The target is a peptidase, with this sequence: MWLNESENELRRDLQSVASDLRWSAVELLRIAEQLRLAGNDVDAHAALRLCDLFQGDEQRLAGYAEEVKAKAISRKPHDPPENDKPRRTGA

The starting nanobody, numbered sequentially along its chain, is: QVQLVETGGGLVQAGGSLRLSCAASGRISLILMSAWFRQAPGTEREFVALINKNGRTMYADSVKGRFVISRDNDKNMAYLQMNSLKSEDTAIYYCGAVVVLDDDDDDDDDHYLYWGQGTQVTVSS

Predicted structure:
Amino acid sequence: MWLNESENELRRDLQSVASDLRWSAVELLRIAEQLRLAGNDVDAHAALRLCDLFQGDEQRLAGYAEEVKAKAISRKPHDPPENDKPRRTGA
Amino acid sequence: QVQLVETGGGLVQAGGSLRLSCAASGRISLILMSAWFRQAPGTEREFVALINKNGRTMYADSVKGRFVISRDNDKNMAYLQMNSLKSEDTAIYYCGAVVVLDDDDDDDDDHYLYWGQGTQVTVSS
């Protein structure tokens, strides 16, 4: 079973935001270490908590992308543009 | 309160493999994530790999496909399997962990970051 164009766009968007959260979590870990080395334990703790929260959010969004792939989440096909070809020929 | 100890470093020829271990000891309630960073002479410490409490992993682009991070929650261990080693992988490797401490009188849910002393990995060509 294949995904329509709108579903492929949704899956890619979810994966992209999840990727941003993954890399942001790594940056927060690096920032927390710099704050700890500077003796700013309060902000280091906050950065580590955000790191953990972003990893949880990443897992949730990546899970939604998997649900789109599995058709557990679906999206209506968008209307084709007036000047465009049918989305799938021969299907 | 928490001590991390790396083992498994050493000298290896290019193309070879090593497995690093990181043992965490102390009063730990939960290890939220374990990570490996590395530092070569004259460079800043760089991210290598991370594994969180749910088993999700992240890798720096330079090691993706060659390194595998894993963890054993029952033993408070993290591992870095390093395959297809290159001379550019030569560095001191540090394990780090973000933990919640096991404190009987503490209702503090703060997260604490600890690092090991590092283990040398040298890849000869």

All structures and binding effects described here come from computational prediction, not from experiment.

## Trial 1: Y59F and D109K

Both residues are peripheral: Y59 in the binder's CDR2 grazes target W23, and D109 in CDR3 grazes target R49. Predicted binding is essentially unchanged, and the starting sequence remains the working design. F59 keeps the faint contact, while K109 has no steady partner. Losing a hydroxyl and reversing a charge probably cost little because neither side chain is much engaged.

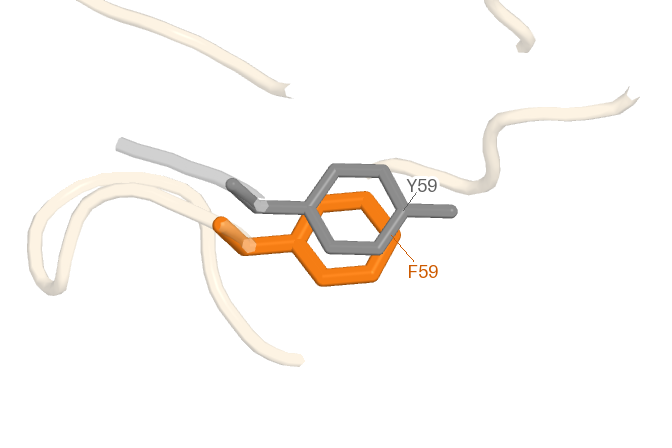
Y59F, with no target residue near enough to draw; in the close-ups, old side chains are gray, new ones orange and target residues blue. Only one of the repeated predictions is pictured each time, with dashes for its possible hydrogen bonds; a bond that most other predictions lack is treated as absent in the text.

## Trial 2: Y112L and L113V

In CDR3, Y112 rests on target H45, and L113 packs against target L29, E33 and L48. The modelled interface deteriorates sharply, and the pair is dropped. The variant has no reliable docking position, so its contacts cannot be read. Shrinking two adjacent packing residues may leave too little surface to seat the loop.

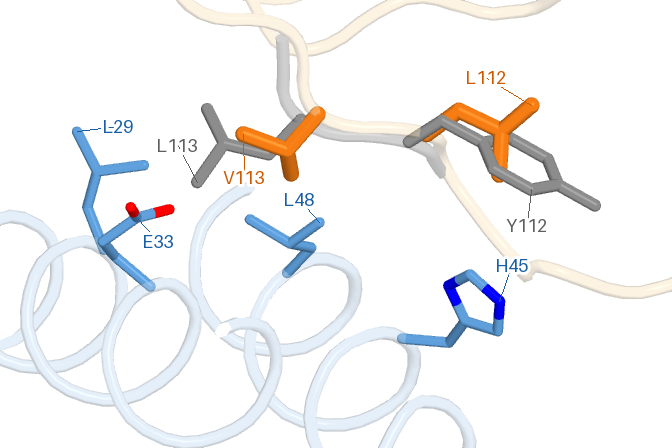
Y112L and L113V, overlaid on the working design's pose, with target L29, E33, H45 and L48.

## Trial 3: L50F and Y112R

L50 in CDR2 lightly touches target L29 and Q55, while Y112 lies against target H45. This variant is predicted to bind worse and is set aside. Again no dependable pose emerges. Phenylalanine might crowd position 50, or arginine might be a poor substitute for the aromatic ring at 112, but the two effects cannot be separated.

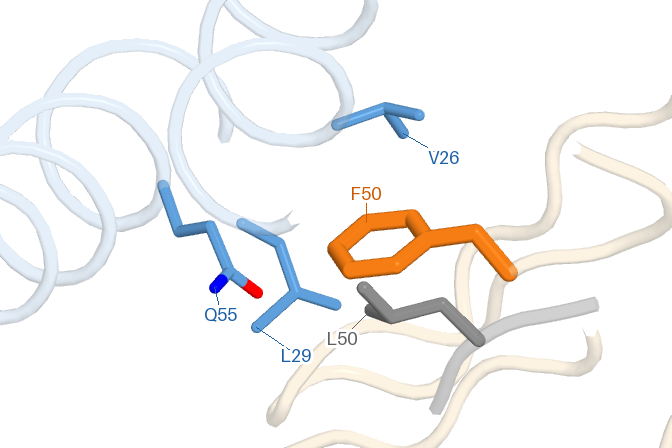
L50F with target V26, L29 and Q55.

## Trial 4: N54Y and H111Y

N54 in CDR2 hydrogen-bonds to target Q59, and H111 in CDR3 packs on target L48, R49 and D52. The pair is predicted to be tolerated without clear gain, so the working design stays. Y54 trades the hydrogen bond for packing on target Q55, G56 and Q59. Y111 keeps the histidine's partners and adds a hydrogen bond to target D52. Gains and losses may simply cancel.

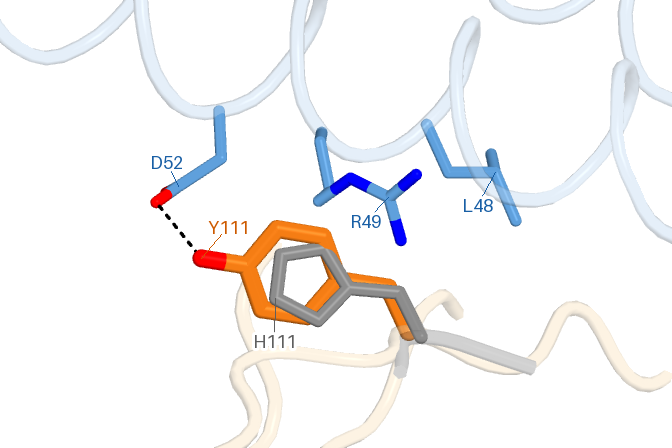
H111Y with target L48, R49 and D52.

## Trial 5: L50M and R56I

L50 makes only glancing contact with target L29 and Q55. R56, also in CDR2, forms a salt bridge with target E58 and packs on target Q59, though it sits near the like charge of target R22. Predicted binding is reduced, and neither mutation is kept. The complex is too uncertain to inspect. Isoleucine cannot form the salt bridge, which is a plausible cause, although methionine may contribute.

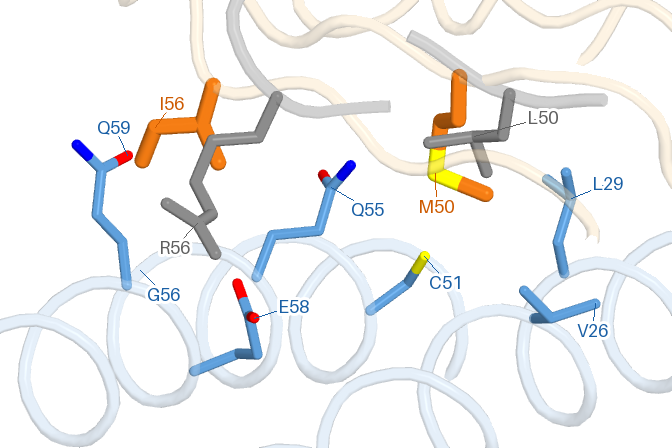
L50M and R56I with target V26, L29, C51, Q55, G56, E58 and Q59.

## Trial 6: D109E and H111Y

D109 brushes target R49, and H111 lies across target L48, R49 and D52. The modelled interface improves, and this becomes the working design. Y111 retains those partners and adds packing and a backbone hydrogen bond with target H45, which E109 just touches. Binder N52 also gains a hydrogen bond to target Q55. The larger ring may cover this helical surface more fully, but H111Y brought no net gain alongside N54Y, so the credit belongs to the pair.

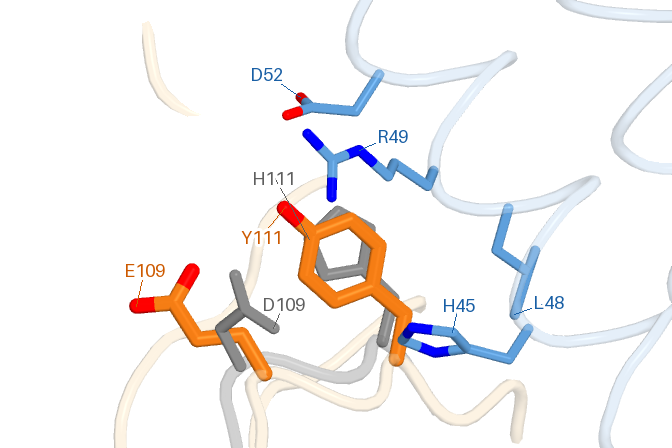
D109E and H111Y with target H45, L48, R49 and D52.

## Trial 7: R56Q and E109S

R56 holds the salt bridge to target E58, whereas E109 is barely in contact with target H45. The result is expected to be a much weaker binder and is discarded. Q56 packs only on target Q59, and S109 has no consistent contact. Since position 109 accepted even lysine earlier, the lost charge pair is the likelier cause. It appears to be worth more than any relief of repulsion from target R22.

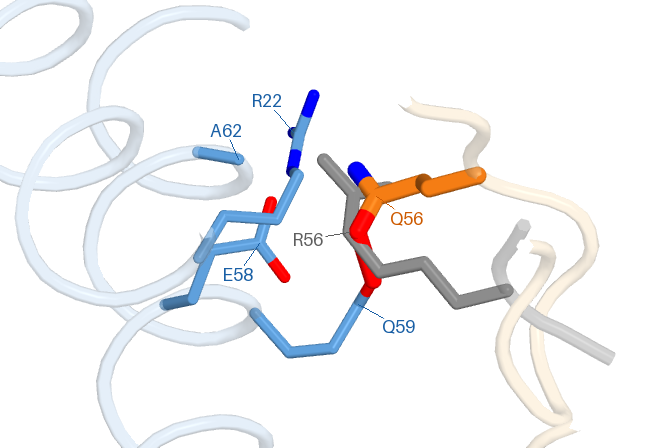
R56Q with target R22, E58, Q59 and A62.

## Trial 8: M58I and V100I

In the working design, M58 of CDR2 packs on target R22 and V26, while V100 of CDR3 makes no steady contact. The combination is predicted to be advantageous, and both mutations are carried forward. I58 touches target W23 as well as R22 and V26, and I100 still has no regular partner. A branched, less flexible hydrophobic side chain may fit this patch more snugly, though an indirect effect of I100 on its loop remains possible.

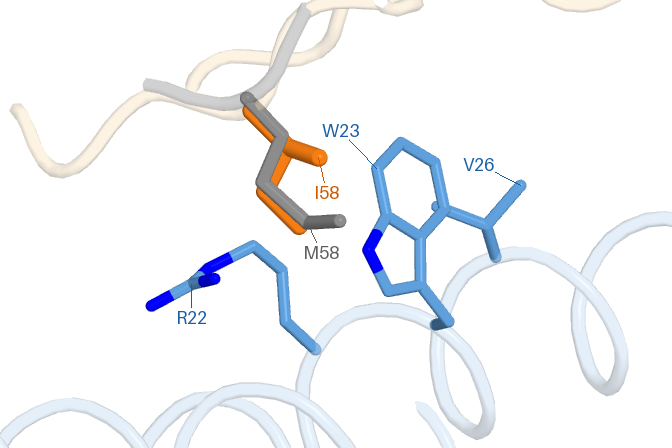
M58I with target R22, W23 and V26.

## Trial 9: Y59F and L113V

Y59 skims target W23, and L113 spans target L29, E33 and L48. The variant is predicted to bind worse, leaving the working design as it is. F59 behaves like the tyrosine, but V113 reaches only target L48. Y59F was tolerated in trial 1, so the shorter side chain at 113 is the probable culprit.

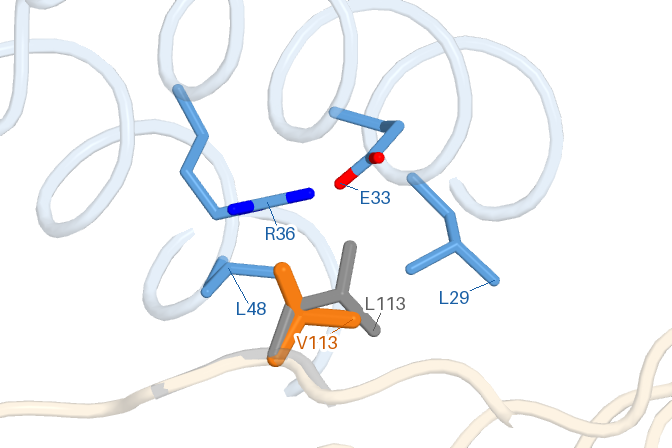
L113V with target L29, E33, R36 and L48.

## Trial 10: R56H and V98N

R56 pairs with target E58, and V98 in CDR3 packs on target L48. Predicted binding is greatly reduced, and both mutations are rejected. H56 hydrogen-bonds to target E58, but a mostly neutral histidine is unlikely to replace a salt bridge. N98 still meets target L48, now setting a polar amide against a hydrocarbon side chain. Either mismatch could matter, and the bond from binder N52 to target Q55 also disappears.

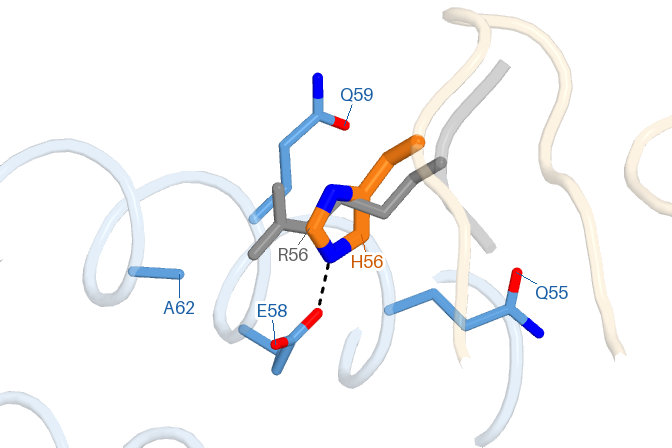
R56H with target Q55, E58, Q59 and A62.

## Trial 11: L32V and Y59M

L32 in CDR1 hardly touches target D52, and Y59 is similarly marginal at target W23. Predicted binding is improved, and the working design takes on both mutations. V32 now packs on target D52, while M59 remains at the fringe. The smaller valine may let CDR1 settle against the helix, but such modest contact changes do not fully explain the gain.

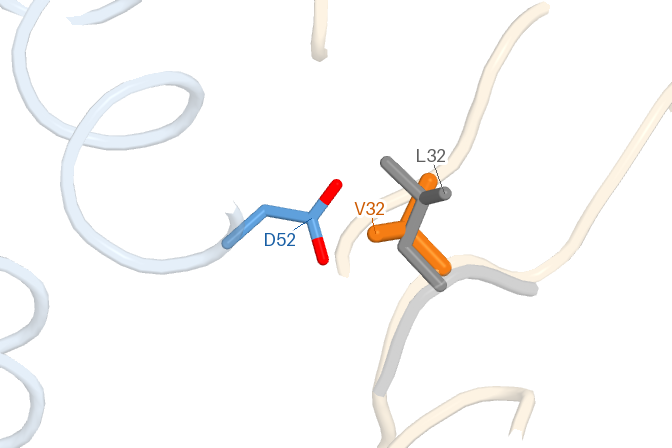
L32V with target D52.

## Trial 12: L50I and L113M

L50 now packs on target Q55, and L113 on target L29, E33 and L48. The modelled interface deteriorates, so both leucines stay. I50 shifts to target V26 and L29, M113 loses target E33, and binder N52 no longer hydrogen-bonds to target Q55. Both replacements are hydrophobic and close to leucine in size, which suggests that shape matters at one or both sites.

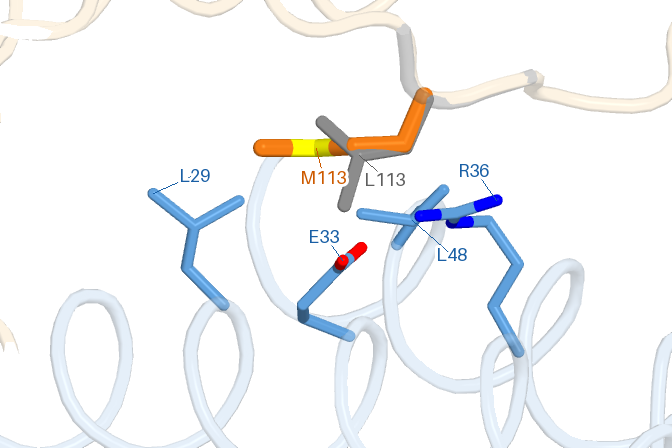
L113M with target L29, E33, R36 and L48.

## Trial 13: I58T and V98F

I58 covers target R22, W23 and V26, and V98 sits against target L48. The pair is predicted to be highly damaging and is not retained. Both new residues keep the same partners, but binder F47 loses target W23, binder D110 loses target H45, and binder N52 loses its bond to target Q55. A new salt bridge from framework R45 to target E33 does not compensate. Threonine may be too polar for its patch, or phenylalanine bulky enough to shift the binder.

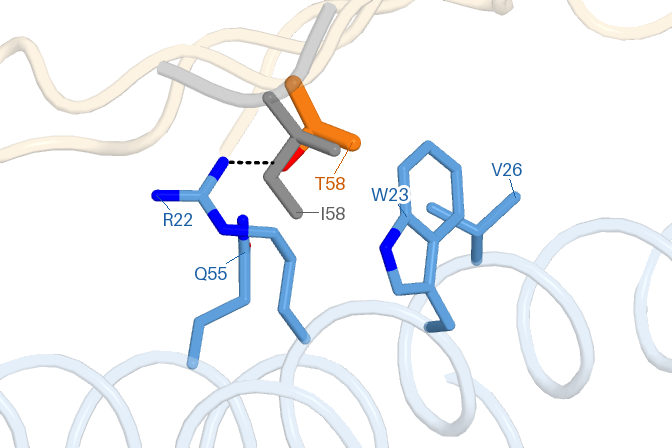
I58T with target R22, W23, V26 and Q55.

## Trial 14: M33Q and I58L

M33 in CDR1 packs on target C51 and D52, while I58 contacts target R22, W23 and V26. This design is predicted to bind far worse and is abandoned. Q33 exchanges its packing for a hydrogen bond to target Q55, and L58 loses target V26. Binder N54 gains a hydrogen bond to target Q59, yet the new polar contacts apparently cannot repay the lost packing.

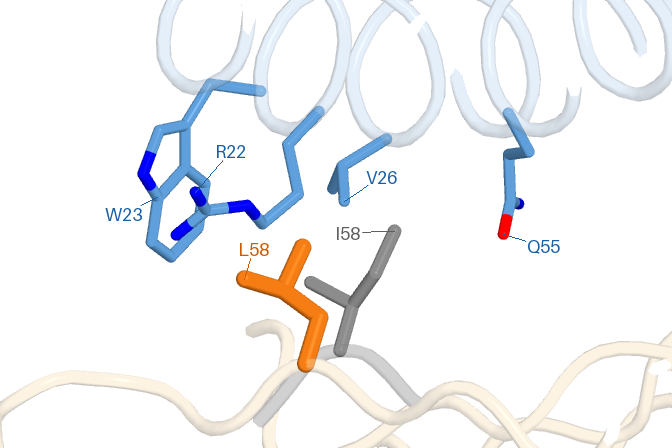
I58L with target R22, W23, V26 and Q55.

## Trial 15: I58M and L113W

I58 rests on the target's R22, W23 and V26 patch, and L113 on its L29, E33 and L48 patch. Predicted binding is sharply reduced, and the working design stands. M58 gives up target W23, as it did before trial 8, and W113 gives up target E33. Tryptophan may be too large to sit as leucine does, though undoing M58I could account for part of the loss.

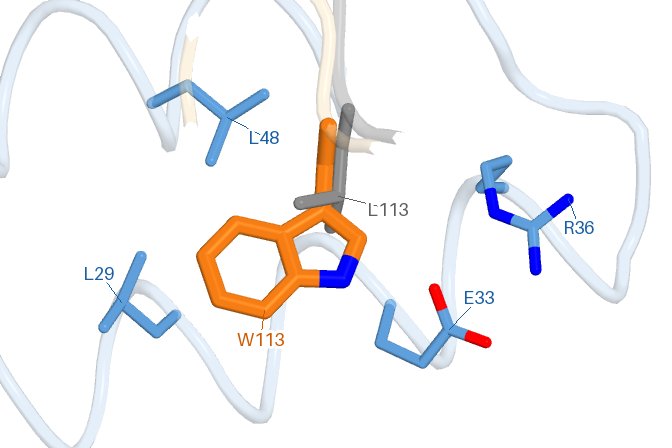
L113W with target L29, E33, R36 and L48.

## Trial 16: I58A and V98I

I58 packs on target R22, W23 and V26, and V98 on target L48 alone. A much weaker binder is expected, so neither mutation is adopted. A58 falls short of target V26. I98 extends to target L29 and C51, but the hydrogen bond from binder N52 to target Q55 is lost. Alanine probably leaves a gap, and the extra contacts at 98 could reflect crowding as easily as a better fit.

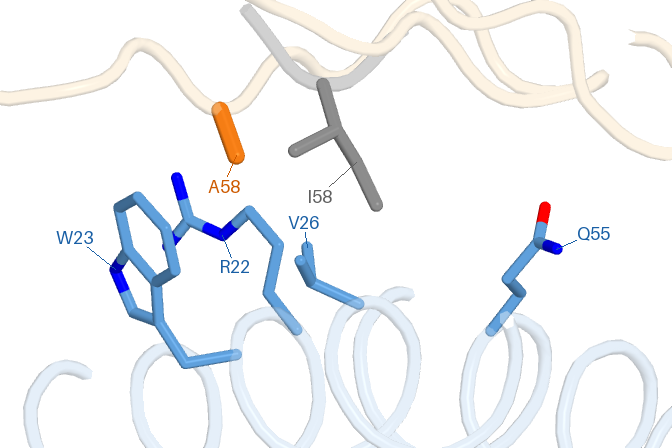
I58A with target R22, W23, V26 and Q55.

## Trial 17: I58F and Y111H

I58 lies on target R22, W23 and V26, while Y111 packs on target L48, R49 and D52 and hydrogen-bonds to the aspartate. The variant is predicted to bind worse and is not carried forward. F58 keeps target R22 but leaves W23 and V26 for target Q55 and E58. H111 preserves the tyrosine's contacts and adds a backbone hydrogen bond to target H45. That points to the displaced phenylalanine as the likelier cause, without clearing the histidine.

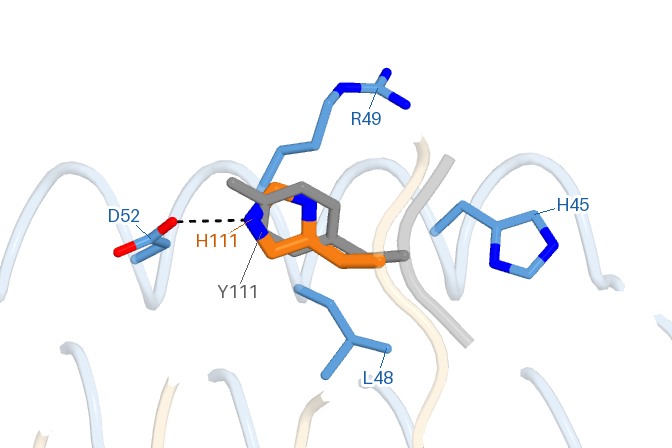
Y111H with target H45, L48, R49 and D52.

## The resulting design

The best design is the one from trial 11, carrying L32V, M58I, Y59M, V100I, D109E and H111Y. It is predicted to bind far better than the starting nanobody, with a confidently modelled interface.

Its sequence is: QVQLVETGGGLVQAGGSLRLSCAASGRISLIVMSAWFRQAPGTEREFVALINKNGRTIMADSVKGRFVISRDNDKNMAYLQMNSLKSEDTAIYYCGAVVILDDDDDDDEDYYLYWGQGTQVTVSS

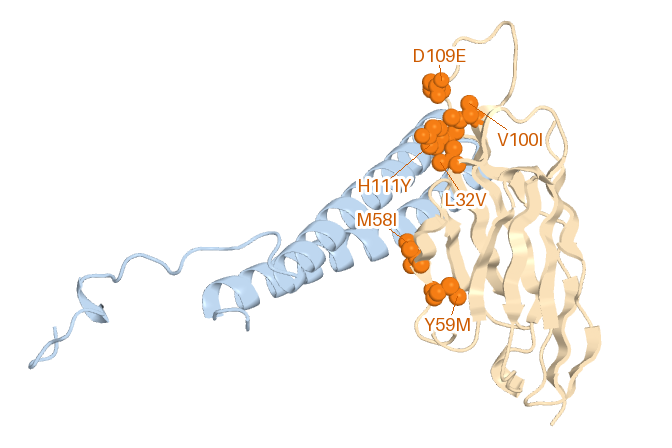
The final complex, with the target pale blue, the binder pale orange and side chains that differ from the start as orange spheres.

## What this target wants

The predictions favor closely fitted hydrophobic side chains on the target's helices. Isoleucine is preferred at binder position 58, covering target R22, W23 and V26 alongside framework F47. Leucine is preferred at 113, spanning target L29, E33 and L48, with binder V98 also on L48 and framework F37 on L29. Binder M33 and V32 supply packing around target C51 and D52, and binder L50 packs on target Q55. Tyrosines at 111 and 112 suit the stretch from target H45 to D52.

The favored polar contacts are salt bridges from binder R56 to target E58 and binder K53 to target D52, plus hydrogen bonds from binder N52 to target Q55, binder Y111 to target D52 and framework W115 to target E33. Of these, R56 has the most support, as every variant replacing it is predicted to bind worse. Binder K53, N52, W115, F37 and F47 were never mutated.

Binder positions 59 and 109 appear more permissive. Because mutations always came in pairs, single-residue preferences remain inferences. With that caution, the predictions argue against removing the positive charge at 56, putting polar groups at 33, 58 or 98, or altering the size and branching of L50, I58, V98 and L113, even when the replacement looks conservative.